# Mutating a nanobody against a Nevskia PIN family toxin

The target was a putative toxin-antitoxin system toxin component, PIN family, from Nevskia, possibly a single domain of it.

Target sequence: MSALYVIDTNVVVSALLTANPDSPPVVILQRMLGGELRYLLSTDLLAEYRSVLLRPRLMRKHGLDETELDELLTEIAANGTHREPQSSPPSPDPNDAHLLALLDCEPRAVLVSGDELTLYAVTPRSRSMTPRELVEHLGANG

Starting nanobody, numbered sequentially along the chain: DVQLQESGGGLVQAGGSLRLSCAASGSDQYFSSIGWWRQAPGKEREFVARILFGISTTLADSVKGRFTISIDSAENTLALQMNRLKPEDTAVYYCFAKGGGEYWGQGTQVTVSS

The two are predicted to dock like this:
Amino acid sequence: MSALYVIDTNVVVSALLTANPDSPPVVILQRMLGGELRYLLSTDLLAEYRSVLLRPRLMRKHGLDETELDELLTEIAANGTHREPQSSPPSPDPNDAHLLALLDCEPRAVLVSGDELTLYAVTPRSRSMTPRELVEHLGANG
Amino acid sequence: DVQLQESGGGLVQAGGSLRLSCAASGSDQYFSSIGWWRQAPGKEREFVARILFGISTTLADSVKGRFTISIDSAENTLALQMNRLKPEDTAVYYCFAKGGGEYWGQGTQVTVSS
């Protein structure tokens, strides 16, 4: 049974900012772009990816222009599984509400995040993992 | 310091093919964007093709279906396969990379005769 993932924005950000091509966020991003990972998207999550990556400080760091970012996000959107949750469970942090909503509407989904606070605040550890854990899982099954 | 070197340019008849290569030296730099631009005499440089993160490819509309961009893992080089060449493809072709900076190659001449 193939798992469904929710890729937190910080994983995509980390992939664009790192100099290490072997880092787990880069591997995950490459799997998303290649259509080799099953992940969920909502309008809110995709909008967050774009909003965060267009912040001026981040644009100066990753070096991609808006056209390149939109090409990247179009590919991510094309390879993802779209869901629009109708409601969101209560969340201590309103900024995480869209992640919790996705996880709630797809009970088999697993959150992937490099932010330990998000991992503990949004979902139990049985439904979350780090980017390194995901890459190790993919290598064992691949 | 990163240096990019193109090869594979030359003279070819219309309808023919060429394969350009670009090798990077001087660093094990990770490049988030690598690709090709070209400049015809008296014109501005124009985008030809790029690969983002080694996976996501984009080609200019004028070359779609004729050109293919790829990374040759055995040679660790960027390649541009150019098929069904037209005289309008005549230009100096430049390798371009982003990652910790912006880097340009010296260029290789492609001339397509009718």

All structures and binding outcomes here were predicted by computer, and none was measured.

## Candidate 1: Arg50His

The nanobody's Arg50, in CDR2, formed salt bridges with target Glu68 and Glu71. With histidine there, the design ranked far below the starting template, and no reliable binding pose emerged. Shorter and mostly uncharged, histidine probably could not satisfy these acidic residues.

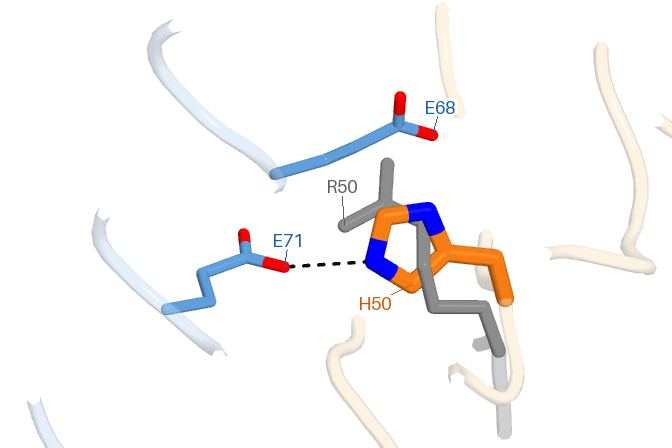
Arg50His beside target Glu68 and Glu71, with the old side chain gray, the new one orange and target residues blue. Each close-up shows one of several predicted models, with close polar atoms joined by dashes; a bond that most other predictions lack is treated as absent in the text.

## Candidate 2: Ser56Gly

Ser56 in CDR2 only grazed target Glu75. Mutation to glycine was predicted to diminish binding sharply, and the complex could not be placed with confidence. So light a contact hardly explains this, though glycine may have loosened the loop.

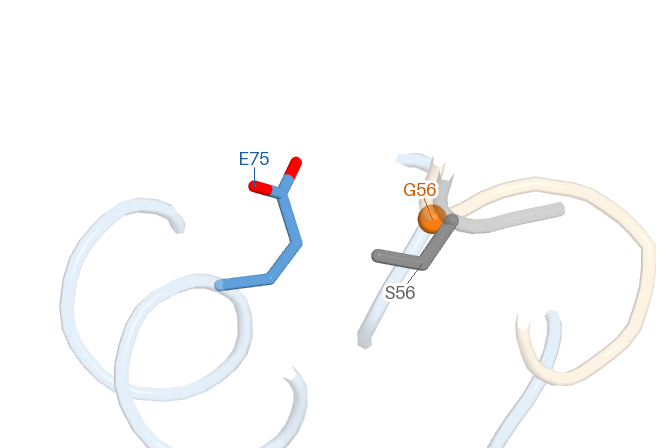
Ser56Gly near target Glu75.

## Candidate 3: Leu52Trp

Leu52 in CDR2 rested against target Glu68 and Leu72. Tryptophan made the modelled interaction much stronger, and this design became the template.

Trp52 kept those contacts, reached target Leu64 and hydrogen-bonded to Glu71. Elsewhere, the nanobody's Phe53 met target Ala15 and its Ser56 bonded to Glu75, while its Ser33 lost a hydrogen bond to Glu68. The broad ring and its NH donor may have contributed in this setting.

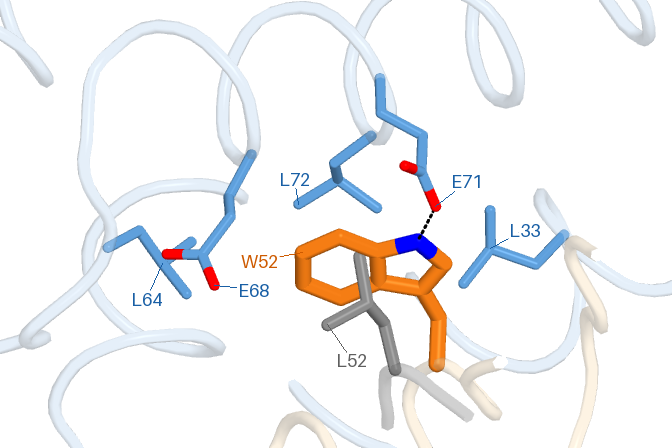
Leu52Trp among target Leu33, Leu64, Glu68, Glu71 and Leu72.

## Candidate 4: Ser56Asn

In the Trp52 template, Ser56 touched target Leu33 and hydrogen-bonded to Glu75. The asparagine variant ranked far lower. It kept both interactions, so the contacts left the drop unexplained.

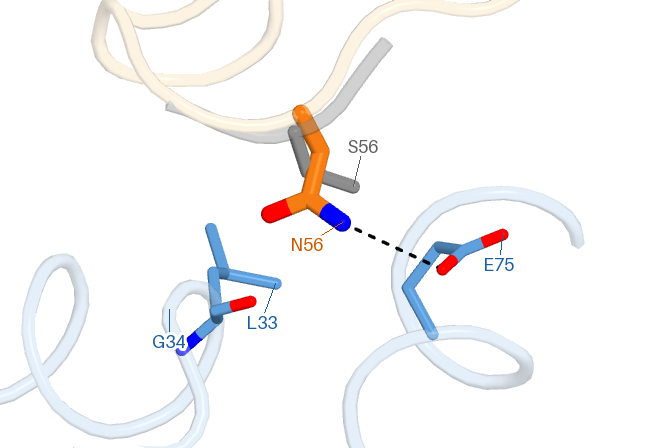
Ser56Asn with target Leu33, Gly34 and Glu75.

## Candidate 5: Tyr30Leu

Tyr30 in CDR1 lay against target Ala19, Pro21 and Val26. Leucine was predicted to boost binding, and it joined Trp52 in the template.

Leu30 retained these contacts and added a backbone-to-backbone hydrogen bond with target Ala19. A smaller hydrophobic side chain probably suited this nonpolar patch while letting the main chains approach.

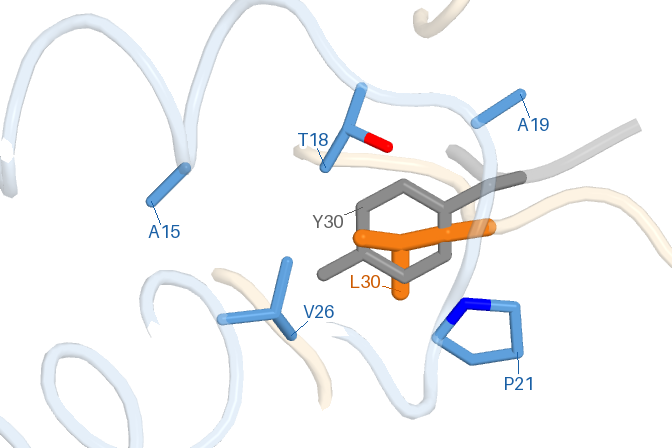
Tyr30Leu beside target Ala15, Thr18, Ala19, Pro21 and Val26.

## Candidate 6: Thr57Tyr

Thr57 in CDR2 had no lasting contact with the target. The modelled interaction got weaker with tyrosine, which found no steady partner either. Any cost may have been indirect, perhaps through the shape of CDR2.

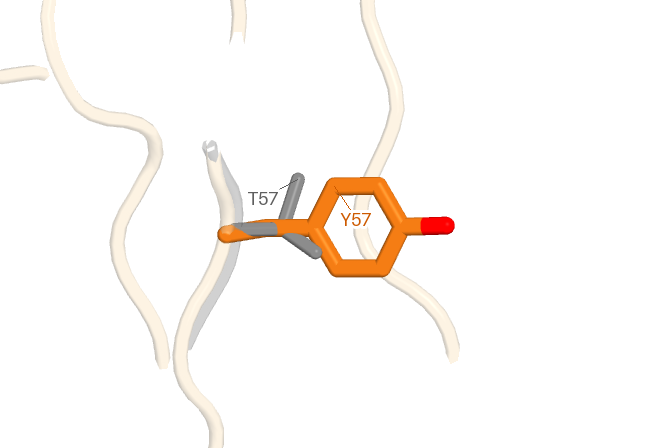
Thr57Tyr, with no target residue near enough to draw.

## Candidate 7: Ile55Val

Ile55 in CDR2 leaned on target Gln30 and Leu33. Valine left predicted binding essentially unchanged, and the template kept isoleucine. Val55 reached the same residues, suggesting that isoleucine's extra carbon added little.

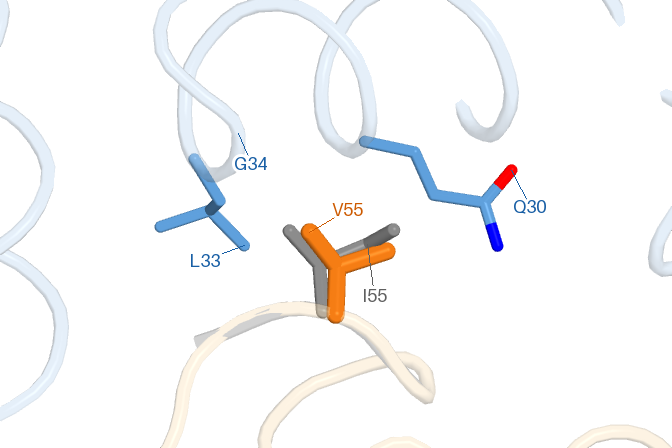
Ile55Val with target Gln30, Leu33 and Gly34.

## Candidate 8: Phe53Arg

Phe53 in CDR2 nestled among target Ala15, Leu16, Leu29 and Leu33, with a backbone hydrogen bond to Gln30. Arginine ranked far below the template and gave no dependable pose. A charged group was probably a poor match for this hydrophobic surface.

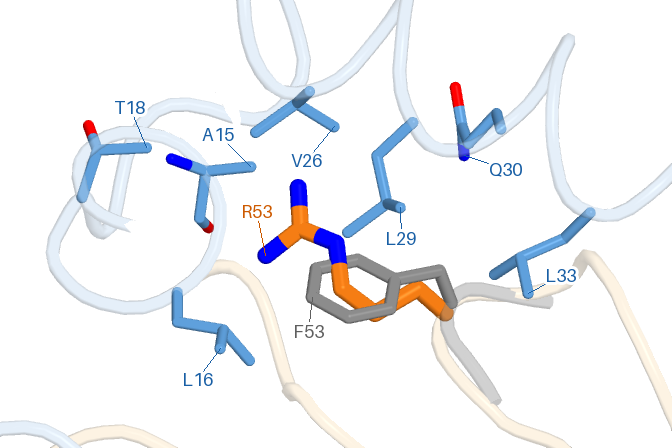
Phe53Arg laid onto the earlier design's pose, with target Ala15, Leu16, Thr18, Val26, Leu29, Gln30 and Leu33.

## Candidate 9: Lys98Asp

Lys98 in CDR3 touched target Gly63 and Leu64, hydrogen-bonded to the Gly63 backbone and formed a salt bridge with Glu68. Reversing its charge was predicted to diminish binding.

Asp98 still touched Leu64, but lost the polar interactions and brought a negative charge close to Glu68. Attraction had likely turned into repulsion.

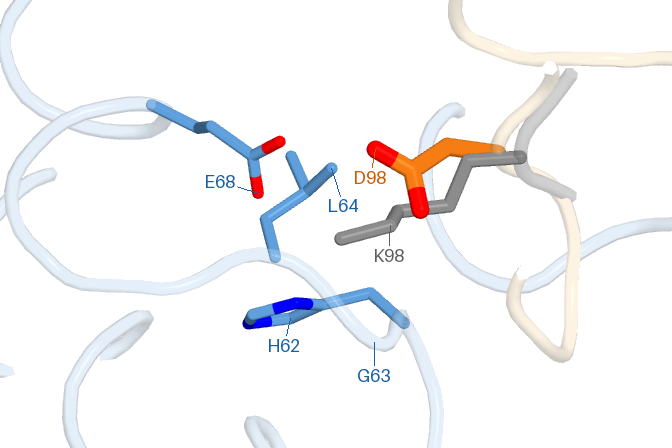
Lys98Asp near target His62, Gly63, Leu64 and Glu68.

## Candidate 10: Trp52Leu

Trp52 contacted target Leu64, Glu68, Glu71 and Leu72, hydrogen-bonding to Glu71. Restoring leucine, now alongside Leu30, ranked higher. This became the template, with Tyr30Leu as its only mutation.

Leu52 touched just Glu68 and Leu72. The nanobody's Ser33 regained its bond to target Glu68, its Phe53 reached Leu72, and its Arg50 shifted its packing from Glu71 to Glu68, while its Ser56 lost the bond to Glu75. Tryptophan had been favored with Tyr30, so the preference at position 52 apparently depended on position 30, for reasons the contacts did not reveal.

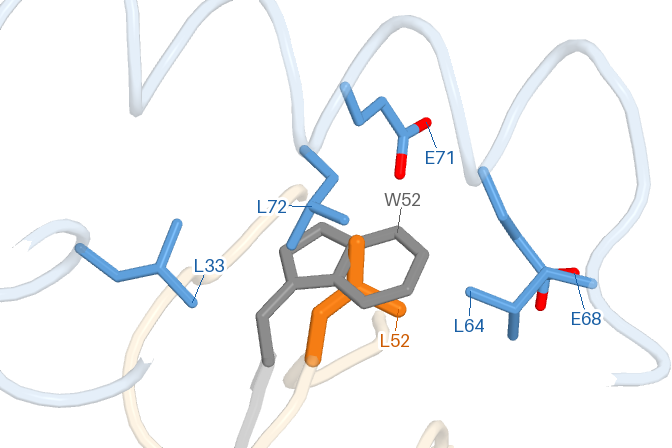
Trp52Leu among target Leu33, Leu64, Glu68, Glu71 and Leu72.

## Candidate 11: Thr57Tyr

Thr57 also lacked a steady target contact in this template. Here, tyrosine made the modelled interaction much weaker. Tyr57 again stayed unengaged, and the nanobody's Phe53 picked up target Ala15. Neither observation accounted for the loss, again suggesting an indirect effect.

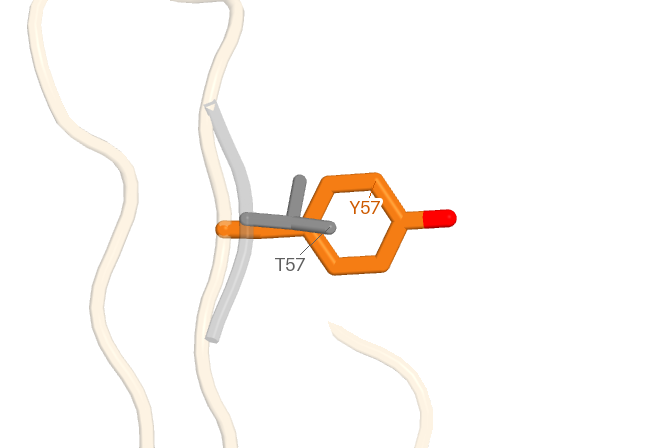
Thr57Tyr, shown without target residues because none lies close enough.

## Candidate 12: Lys98Arg

Lys98 now formed salt bridges with target Asp65 and Glu68, as well as its hydrogen bond to the Gly63 backbone. Arginine was predicted to diminish binding greatly.

Arg98 kept the Gly63 bond and Glu68 bridge and lay against Gly63 and Leu64, but missed Asp65. The nanobody's Phe53 also traded target Leu72 for Ala15. Positive charge alone seemed insufficient, and lysine's compact tip may have fitted better between the acids.

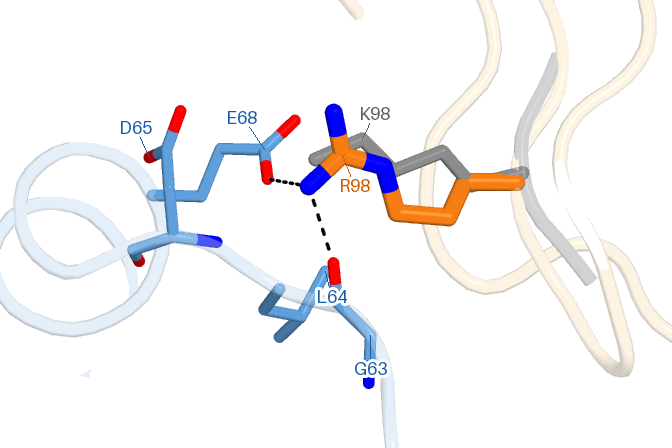
Lys98Arg with target Gly63, Leu64, Asp65 and Glu68.

## Candidate 13: Thr58Ala

Thr58 in CDR2 sat against target Glu71 and hydrogen-bonded to it. The alanine variant ranked far lower. Ala58 merely brushed Glu71, so losing the hydroxyl and some close packing was the likely cause.

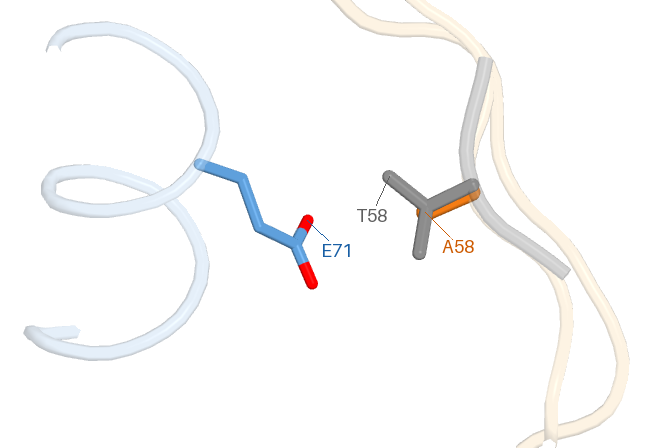
Thr58Ala beside target Glu71.

## Candidate 14: Leu52Phe

The restored Leu52 lay against target Glu68 and Leu72. With phenylalanine, the modelled interaction got much weaker.

Phe52 added contacts with target Leu64 and Glu71, but the nanobody's Ser33 lost its Glu68 bond and its Phe53 exchanged Leu72 for Ala15. Like tryptophan, the ring appeared to disturb its neighbors, yet it offered no hydrogen bond to Glu71 in return.

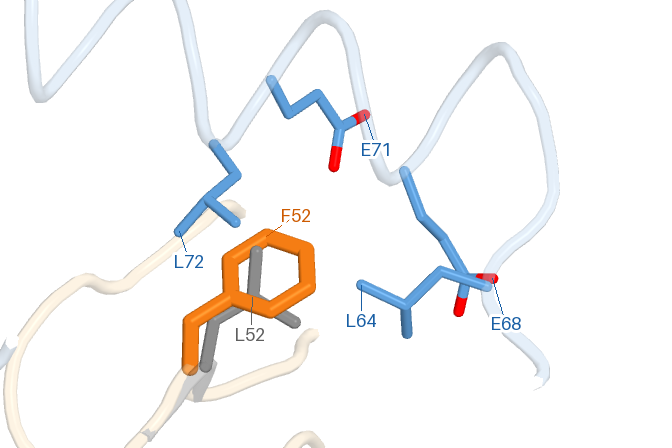
Leu52Phe among target Leu64, Glu68, Glu71 and Leu72.

## Candidate 15: Ser33Ala

Ser33 in CDR1 hydrogen-bonded to target Glu68. Removing its hydroxyl was predicted to diminish binding. Ala33 made only faint contact with target Leu64, probably too little to replace that bond.

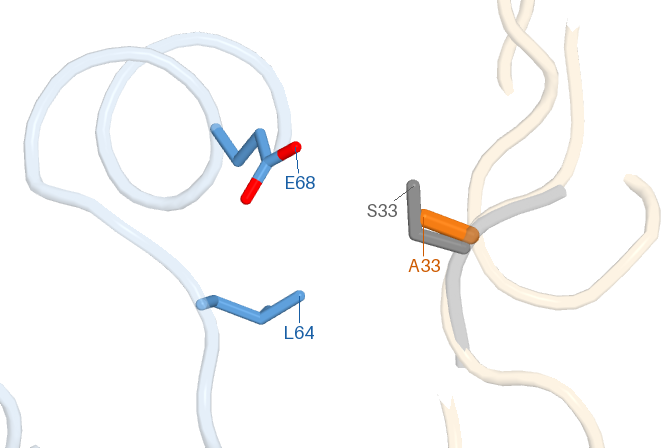
Ser33Ala near target Leu64 and Glu68.

## Candidate 16: Phe53Arg

In this template, Phe53 contacted target Leu16, Leu29 and Leu72, and its backbone bonded to Gln30. Arginine ranked far lower.

The nanobody shifted its pose. Arg53 hydrogen-bonded to the backbones of target Leu16 and Thr18 and touched Leu16 and Leu64. The nanobody's Ser32 engaged target Gly63 and its Leu52 met Leu64, but its Leu30 lost the Ala19 bond and its contacts with Pro21 and Val26. The charged side chain seemingly sought polar partners at the expense of the hydrophobic fit.

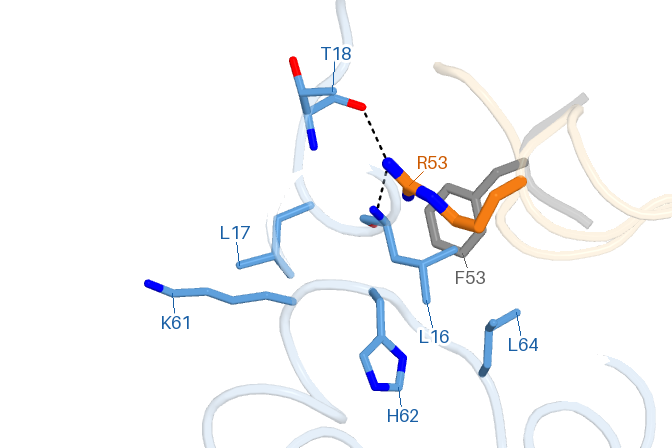
Phe53Arg with the old binder laid onto the new pose, showing target Leu16, Leu17, Thr18, Lys61, His62 and Leu64.

## The final design

Candidate 10 was the best overall. Differing from the start only by Tyr30Leu, it ranked far higher and had a confidently predicted interface.

Final sequence: DVQLQESGGGLVQAGGSLRLSCAASGSDQLFSSIGWWRQAPGKEREFVARILFGISTTLADSVKGRFTISIDSAENTLALQMNRLKPEDTAVYYCFAKGGGEYWGQGTQVTVSS

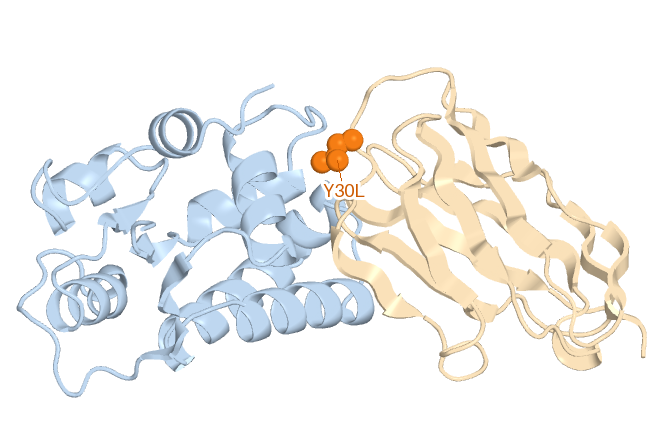
The final complex, with the target pale blue, the nanobody pale orange and the mutated Leu30 side chain as orange spheres.

## What this target wants from a binder

The predictions favored hydrophobic side chains on the target's nonpolar surfaces. The nanobody's Leu30 covered target Pro21 and Val26 while its backbone bonded to Ala19, and its Phe53 sat among Leu16, Leu29 and Leu72. At position 55, either isoleucine or valine suited target Gln30 and Leu33. Position 52 preferred leucine when paired with Leu30, but tryptophan when paired with Tyr30.

The target's acidic Asp65, Glu68 and Glu71 called for well-placed positive charges and hydroxyls, supplied by the nanobody's Arg50, Lys98, Ser33 and Thr58.

The predictions argued against arginine at 53, phenylalanine at 52, histidine at 50, aspartate or arginine at 98, and alanine at 33 or 58. They also favored keeping Ser56 and Thr57, where every substitution tried ranked lower even though those residues had little or no contact with the target.